Client: What is the target?

Consultant: It is a bacterial protein, a putative 4-hydroxy-4-methyl-2-oxoglutarate aldolase, possibly represented here by a single domain.

Client: I have a 66-residue minibinder. Where does it sit?

The target sequence is: MQEIIEGLKRFDTATVFNALVLKLGLPNEEYTDHTIRCLLPELGSAVGFAVTAQVTTNDADGSGLEWLDYYAYLESQPGPLLAVLQDVDSRPGRGASFGDGMARVHRRLGVAGVLVEGTVRDLAGIGQVGLPVWALGTVPGHGVFRVIGFGGPVRVGQLTIHPGDLLMADGDGCVRIPVEQAADVLRLAGEVRAKEQAIFDFYAAPDFSVARMRAQTR

The starting binder is: MTNHQRFRRLVRELRRVKRQFSRARRGGRRARRLYRRIIRIQNQMLGHFHDLDLFDSILLFMDVFW

Here is the predicted structure of the unmutated complex.
């Protein structure tokens, strides 16, 4: 599995999605929608297994669990990890669900990236930790920030994520890869890239013209 | 029939169904049937992936991947 994960990092999510379409067919919407943005694109991509939590940021009447129990959950899971936090506050996104203090602990526990259905803060500090983050955006504050559940299904954009799902994220967002298909998806991603290169070479050839392309594709 | 001939038959059928789809009432039963037909044709085209020459690959990528 580690070799497959390293192999996937050599591609982008768009190429891997095309490989998923080759393997599984259309339709396929097993990816995050446009609301989930890559906030630190300079840090590159992340591939890993989902660990999940639900949090609240400002609700005054929410129940809570211990943050140390959530971190123990992360520590117990085989890596590499992508942490996925869903803000279930009564008004999601009004407070930050993730910040640089959390980034230090997550990084220490082997987390390779964080997806947030909600907002984050301290982007400069998170960037210094080297931890890529995908989220709806940023806000500067939060209220009584609490974890209220972990290890269950969560939603990020249009994508429902279960603990242990294999995820890949880059500047375009996040795609889910069925674990049992991951080796085939990696192989097919290489084949997609090879065919694309042949097409790009055709576009770059000195004798390229739209008329020639049209004649050959009619 | 060759694989190239089979693939190009799918491309021609896709073009025809896409023209019918563009003229169908938005959100109607006919539009939904034509949309499902488009998806079925695209899945059949994907089945040829490993047998396509350069120009057939361009058609597959333009219609399905790009």
């Amino acid at each position: 599995m580690q070799e497959i994960i390293e192999g996937l990092k050599r591609f982008d999510t768009a190429t891997v999605f095309n490989a998923l379409v080759l393997k599984l067919g259309l339709p396929n919407e097993e990816y995050t929608d446009h609301t989930i943005r890559c906030l630190l694109p300079e840090l590159g991509s992340a591939v890993g297994f989902a660990v999940t939590a639900q949090v609240t940021t400002n609700d005054a009447d929410g129940s809570g669990l211990e943050w140390l129990d959530y971190y123990a959950y992360l520590e117990s899971q085989p890596g590499p990890l992508l942490a996925v936090l869903q803000d279930v506050d009564s008004r999601p996104g009004r407070g930050a669900s993730f910040g640089d203090g959390m980034a230090r602990v997550h990084r220490r526990l082997g987390v390779a990236g964080v997806l947030v259905e909600g907002t984050v803060r301290d982007l400069a500090g998170i960037g210094q930790v080297g931890l890529p983050v995908w989220a709806l955006g940023t806000v500067p504050g939060h209220g009584v920030f609490r974890v209220i559940g972990f290890g269950g299904p969560v939603r990020v954009g249009q994508l429902t994520i279960h603990p242990g799902d294999l995820l890949m994220a880059d500047g375009d967002g996040c795609v889910r890869i069925p674990v049992e298909q991951a080796a085939d998806v990696l192989r097919l991603a290489g084949e997609v890239r090879a065919k694309e290169q042949a097409i790009f070479d055709f576009y770059a050839a000195p004798d390229f013209s739209v008329a020639r392309m049209r004649a050959q594709t009619r | 029939m060759t694989n190239h001939q089979r693939f190009r038959r799918l491309v021609r059928e896709l073009r025809r169904v896409k023209r019918q789809f563009s003229r169908a009432r938005r959100g109607g039963r006919r539009a939904r049937r034509l949309y499902r037909r488009i998806i079925r044709i695209q899945n059949q085209m994907l089945g040829h992936f490993h047998d396509l020459d350069l120009f057939d690959s361009i058609l597959l990528f333009m219609d399905v991947f790009w």

Consultant: The site spans a target helix and loop from Asn18 to Pro27, another helix around Glu191 to Tyr203, and the tail ending at Arg218. The binder meets it mainly with its second and third helices. All structures and binding outcomes here are computational estimates, not measurements.

Client: Each round edits the incumbent, the best binder so far. What happens with Phe49Leu and Leu59Tyr?

Consultant: Computed binding goes down sharply. Originally, Phe49 in helix 2 lies against target Leu22, Glu191, Val192 and Lys195, while Leu59 in helix 3 meets target Thr217. The edited binder has no reliable placement, so the cause could be the lost ring, the added bulk or both.

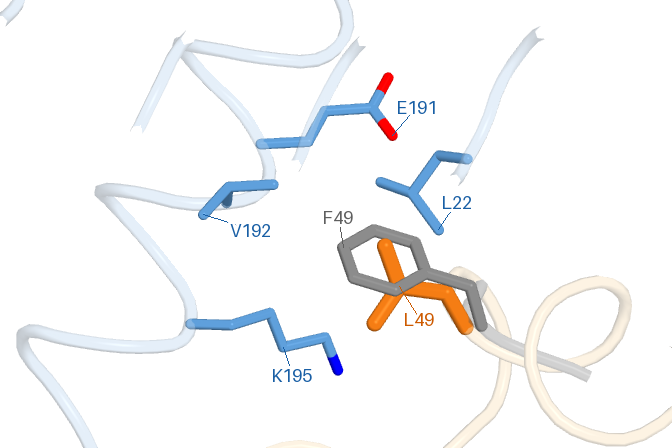
Phe49Leu is shown with Leu22, Glu191, Val192 and Lys195, with the old side chain gray, the new one orange and target residues blue. The close-ups each come from a single predicted structure, whose polar contacts are dashed; a bond that most other predictions lack is treated as absent in the text.

Client: What about Leu46Tyr?

Consultant: The calculation disfavors it. This helix 2 position keeps target Val21 and Leu22 and adds Leu26, but the backbone of binder Phe49 loses its hydrogen bond to target Lys195. A larger, more polar group may sit awkwardly on this hydrophobic patch.

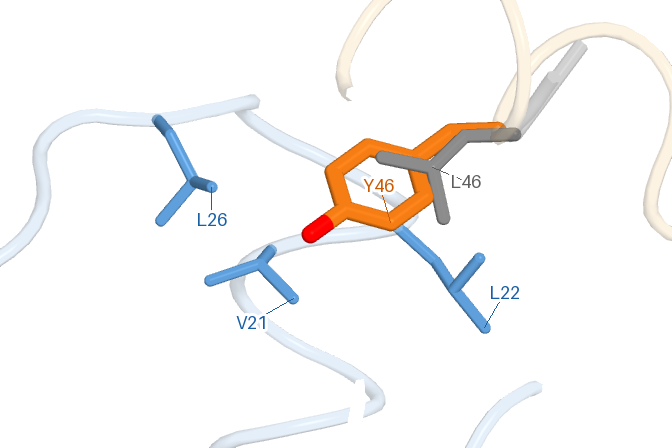
Leu46Tyr is shown with target Val21, Leu22 and Leu26.

Client: And Arg15Val with Asn43Leu?

Consultant: The pair is predicted to destabilize the complex. Arg15 in helix 1 hydrogen-bonds to the backbone of target Thr217, and Asn43 in helix 2 to that of target Leu26. Neither replacement side chain can do this: Val15 loses touch, and Leu43 simply rests against target Gly25 and Leu26. Either loss could matter.

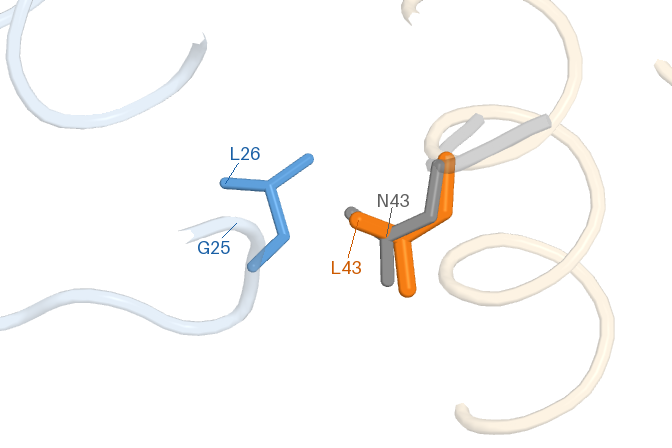
Asn43Leu appears beside target Gly25 and Leu26.

Client: How does Ile58Val fare?

Consultant: Computed binding goes down. Ile58 in helix 3 touches target Ile199 and Phe202, whereas valine, a carbon shorter, reaches only Ile199. A new hydrogen bond from binder Ser57 to target Lys195 apparently cannot make up for that hydrophobic contact.

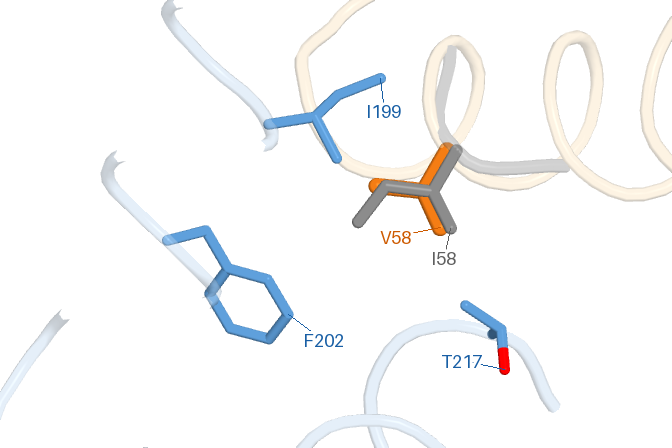
Ile58Val is drawn with target Ile199, Phe202 and Thr217.

Client: What does Arg8Trp do?

Consultant: It is disfavored by the calculation. From helix 1, arginine hydrogen-bonds to the backbone of target Gln216 and Arg218. Tryptophan instead leans against target Thr217 and Arg218. The tail's backbone seems better served by a flexible hydrogen-bond donor.

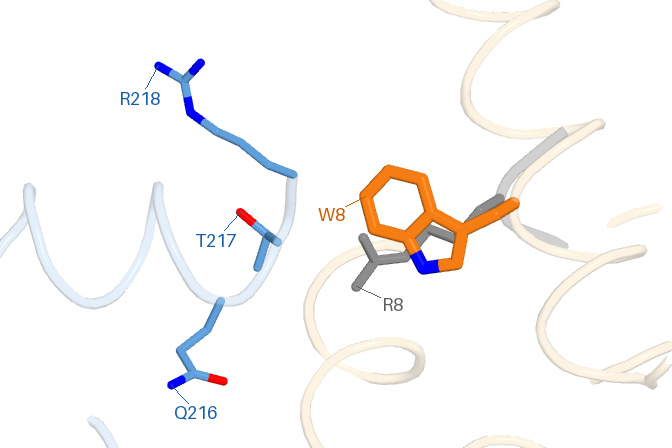
Arg8Trp is shown near target Gln216, Thr217 and Arg218.

Client: Suppose we combine Asn43Phe and Leu54Val.

Consultant: That is predicted to destabilize the complex severely. Phenylalanine cannot make Asn43's hydrogen bond, and valine shortens a helix 3 side chain that sits against target Ala198, Ile199 and Phe202. With the binder's placement now uncertain, neither edit can be singled out.

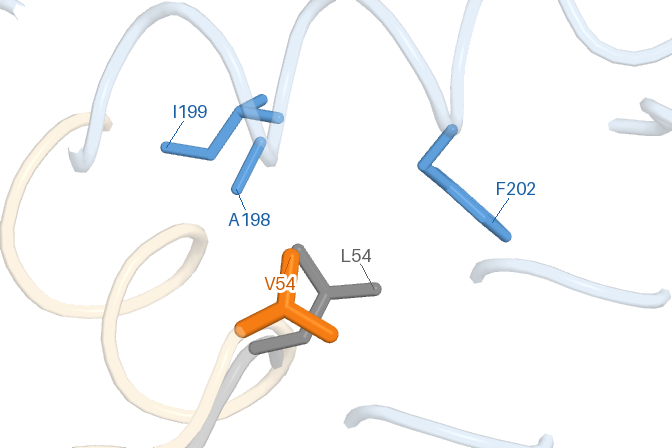
Leu54Val appears with target Ala198, Ile199 and Phe202.

Client: And Leu54Asp with Ser57Gly?

Consultant: Computed binding falls steeply. Again, no dependable arrangement emerges. Aspartate would put a charge on Leu54's hydrophobic patch, and glycine, replacing a serine that only grazes target Lys195 and Ile199, may loosen helix 3.

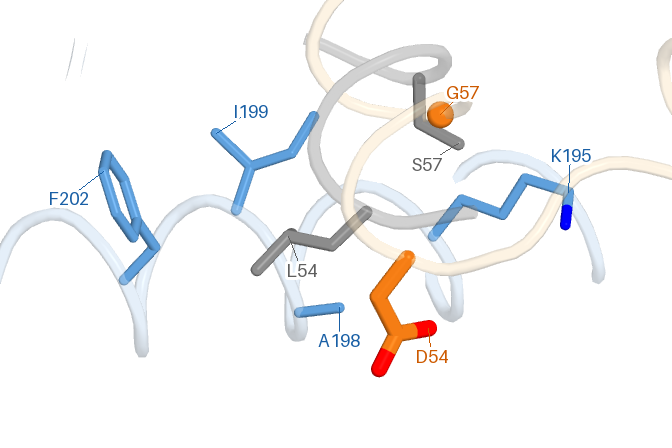
Leu54Asp and Ser57Gly are drawn with target Lys195, Ala198, Ile199 and Phe202.

Client: What about Ile39Leu with His48Leu?

Consultant: Computed binding goes up, and this becomes the incumbent. Leu39 keeps target Leu26 and adds Pro27, while binder Leu46 also reaches Leu26. Position 48 has no lasting contact before or after. Closer hydrophobic coverage of the loop may help, as may leucine's preference for helices, but these helix 2 edits cannot be credited separately.

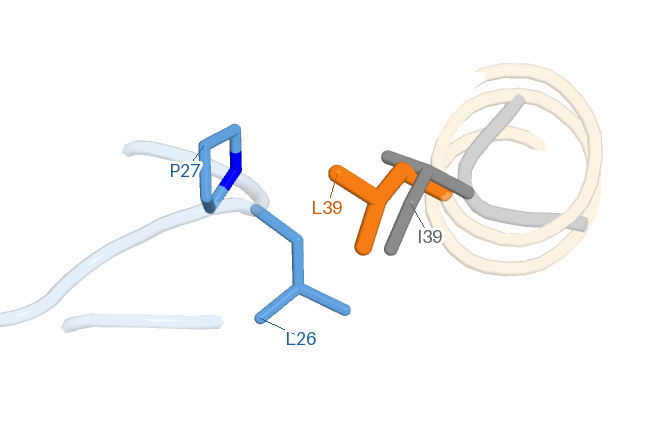
Ile39Leu is shown beside target Leu26 and Pro27.

Client: How does Phe49Trp compare?

Consultant: Computed binding is essentially unchanged, so the incumbent stays. Tryptophan keeps phenylalanine's partners, and its ring NH can account for a new hydrogen bond to target Glu191. Losses elsewhere may cancel this: binder Leu46 leaves target Val21, binder Leu54 leaves target Phe202, and binder Leu52 loses a backbone hydrogen bond to target Lys195.

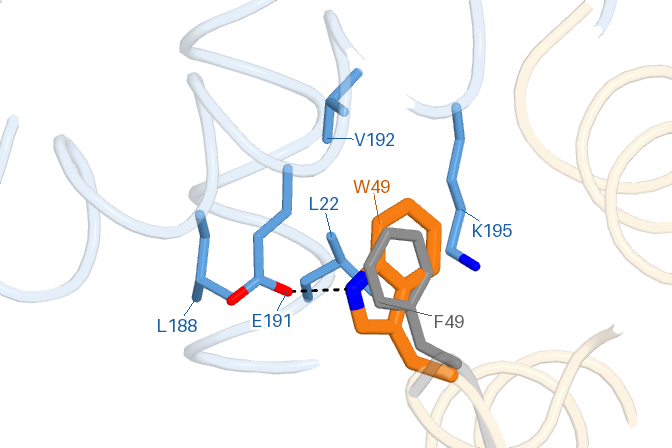
Phe49Trp is drawn with target Leu22, Leu188, Glu191, Val192 and Lys195.

Client: What happens with Leu46Arg?

Consultant: The calculation strongly disfavors it. Arginine hydrogen-bonds to the backbone of target Val21 and Leu22 and touches Gly25, but gives up Leu26. Burying a charge there is probably costly. As with tyrosine, something larger and more polar seems to suit this patch less than leucine.

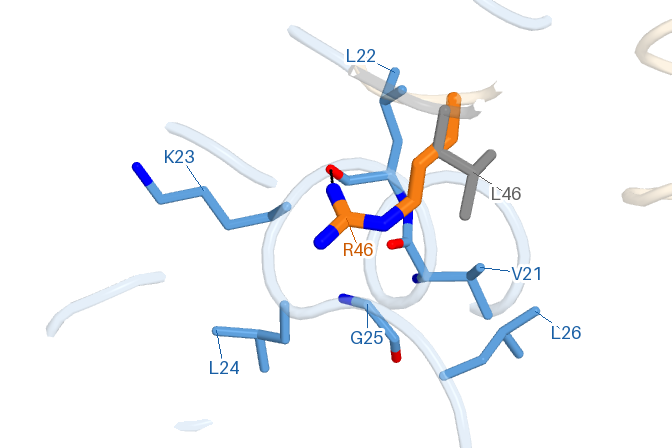
Leu46Arg appears with the target stretch from Val21 to Leu26.

Client: And Phe21Tyr together with Phe49Trp?

Consultant: They are predicted to stabilize the complex, and both enter the incumbent. Trp49 again bonds to target Glu191, while binder position 21, in helix 1, stays clear of the target with either ring. Since Phe49Trp alone is neutral, Tyr21 appears to contribute, by itself or in combination. Its contacts do not explain how.

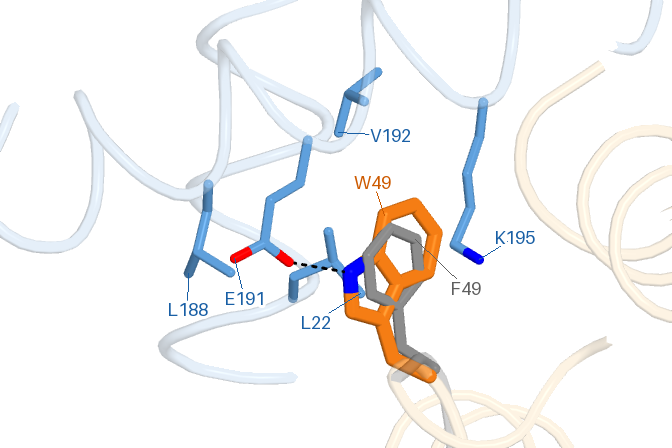
Phe49Trp is shown among target Leu22, Leu188, Glu191, Val192 and Lys195.

Client: What about Asn43Arg with Trp66Tyr?

Consultant: Computed binding goes down. Arg43 retains the hydrogen bond to target Leu26's backbone but loses asparagine's close fit against that residue. At the binder's end, Trp66 covers target Ile199, Phe200 and Tyr203, whereas the smaller tyrosine only brushes Phe200. That lost coverage is a plausible cause, though not an isolated one.

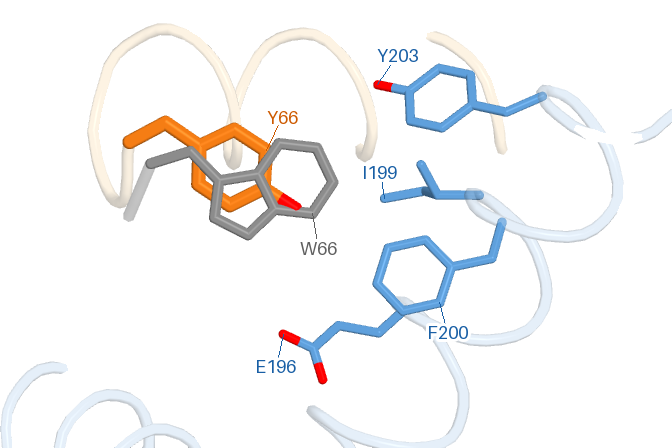
Trp66Tyr is drawn with target Glu196, Ile199, Phe200 and Tyr203.

Client: How do Leu52Phe and Leu54Met fare?

Consultant: They are heavily disfavored by the calculation. Loop position 52 skims target Lys195 either way. Met54 keeps target Phe202 but loses Ala198 and Ile199, and binder His50 loses its hydrogen bond to target Glu191. Leucine's branched shape may matter at 54, although every replacement there comes with another edit.

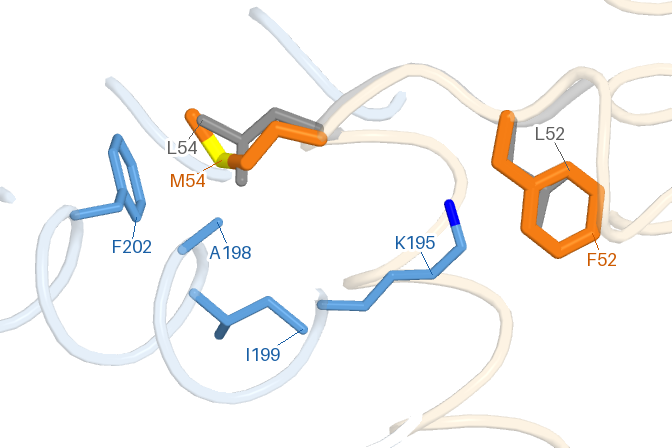
Leu54Met and Leu52Phe appear with target Lys195, Ala198, Ile199 and Phe202.

Client: And Phe55Leu with Ile58Tyr?

Consultant: These helix 3 edits are predicted to destabilize the complex. Leu55 keeps target Gln216 but loses Phe202 and Thr217. Tyr58 keeps target Ile199 and reaches Tyr203, Met213 and Thr217, yet also leaves Phe202. Binder Arg8 loses its bond to target Gln216 too. As with Ile58Val, uncovering Phe202 may be costly.

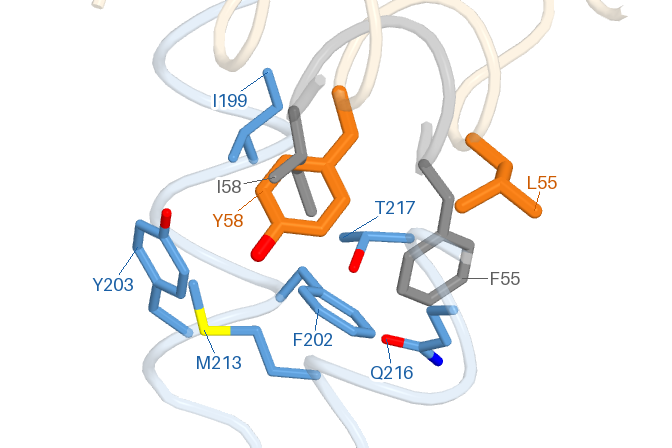
Ile58Tyr and Phe55Leu are shown with target Ile199, Phe202, Tyr203, Met213, Gln216 and Thr217.

Client: What do Asn43Val and Phe61His do?

Consultant: Computed binding drops a long way. Val43 cannot hydrogen-bond to target Leu26. In helix 3, Phe61 spans target Val192, Lys195, Glu196 and Ile199; histidine bonds to Glu196 but loses Val192 and Lys195. Binder Trp66 also comes off its patch, so the damage may extend beyond the edited positions.

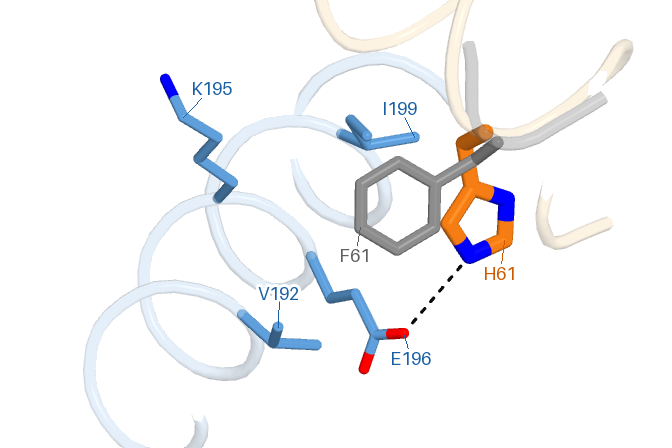
Phe61His is drawn with target Val192, Lys195, Glu196 and Ile199.

Client: What about Ser57Glu with Phe61Met?

Consultant: The calculation disfavors them by a wide margin. Glu57 turns serine's hydrogen bond with target Lys195 into a salt bridge, but Met61 only grazes target Glu196 and Ile199, and binder Trp66 loses Ile199. The charge pair may be poor compensation for a broad, flat ring.

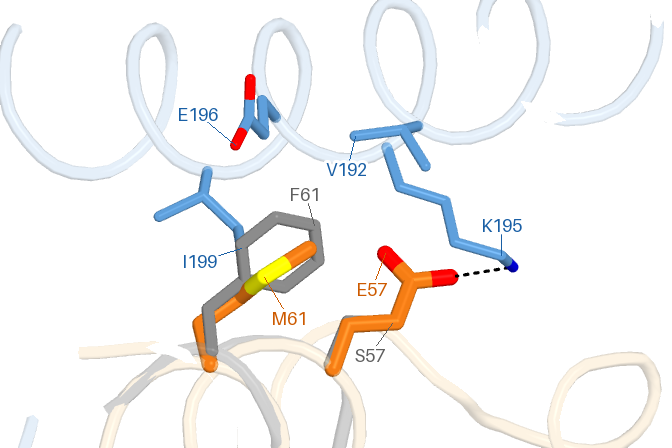
Phe61Met and Ser57Glu appear with target Val192, Lys195, Glu196 and Ile199.

Client: And Ser57Pro with Phe61Trp?

Consultant: Substantial destabilization is predicted. Trp61 keeps phenylalanine's partners, while Pro57 rests against target Lys195 and Ile199 without serine's hydrogen bond. Binder Leu54 loses target Ala198 and Ile199, and binder Phe55 loses target Thr217. Proline may distort helix 3, or the larger ring may displace it.

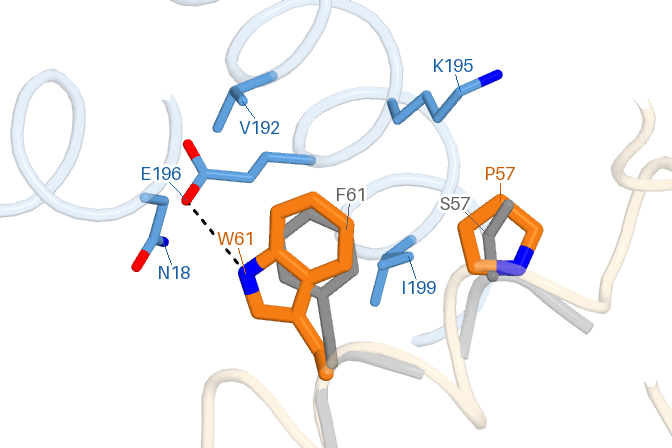
Phe61Trp and Ser57Pro are shown with target Asn18, Val192, Lys195, Glu196 and Ile199.

Client: How does Leu60Phe fare?

Consultant: Computed binding goes up, and the edit joins the incumbent. Leu60 in helix 3 has no persistent target contact, and phenylalanine only just reaches target Leu22. However, binder Leu46 gains target Val21 and Gly25, so the ring may help indirectly by settling its neighbors.

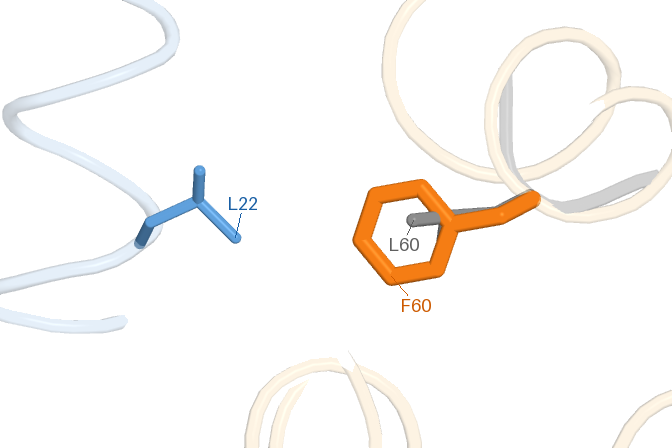
Leu60Phe is drawn beside target Leu22.

Client: Which design comes out best overall?

Consultant: The one carrying Phe21Tyr, Ile39Leu, His48Leu, Phe49Trp and Leu60Phe. Its computed binding is far above the starting design's, and its interface is predicted with confidence.

Its sequence is: MTNHQRFRRLVRELRRVKRQYSRARRGGRRARRLYRRILRIQNQMLGLWHDLDLFDSILFFMDVFW

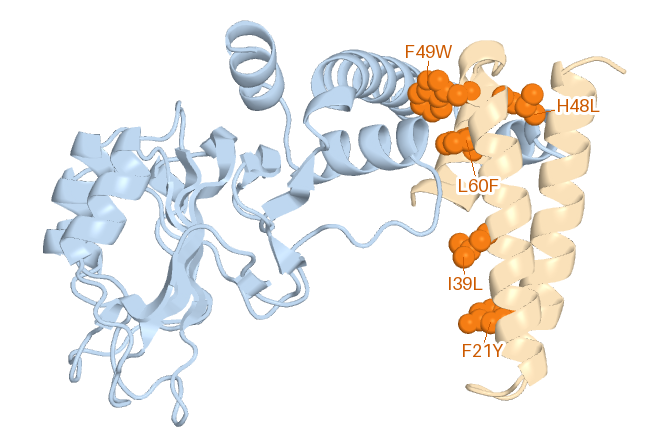
The whole final complex has the target in pale blue, the binder in pale orange and the changed side chains as orange spheres.

Client: So what does this target want from a binder?

Consultant: The predictions favor well-fitted hydrophobic side chains. Binder Leu39 and Leu46 cover the target's Val21 to Pro27 region, and an aromatic at 49, phenylalanine or tryptophan, lies between target Leu22 and the Glu191 helix. Binder Leu54, Phe55, Ile58, Phe61 and Trp66 cover the target face around Ile199 and Phe202. Binder Phe65 also meets target Leu22, but is never varied.

At the edges, they favor hydrogen bonds, from binder Arg8 to the target's tail and binder Asn43 to target Leu26's backbone. Binder Tyr21, Leu48 and Phe60 accompany gains with little or no direct contact.

They discourage large polar or charged groups at binder position 46, shortening Ile58 and replacing Arg8 with tryptophan. Less certainly, because the edits come in pairs, they discourage replacing binder Asn43, Leu54, Phe55, Phe61 or Trp66, or putting glycine or proline at 57. A new hydrogen bond or salt bridge is not expected to help reliably when hydrophobic fit is lost.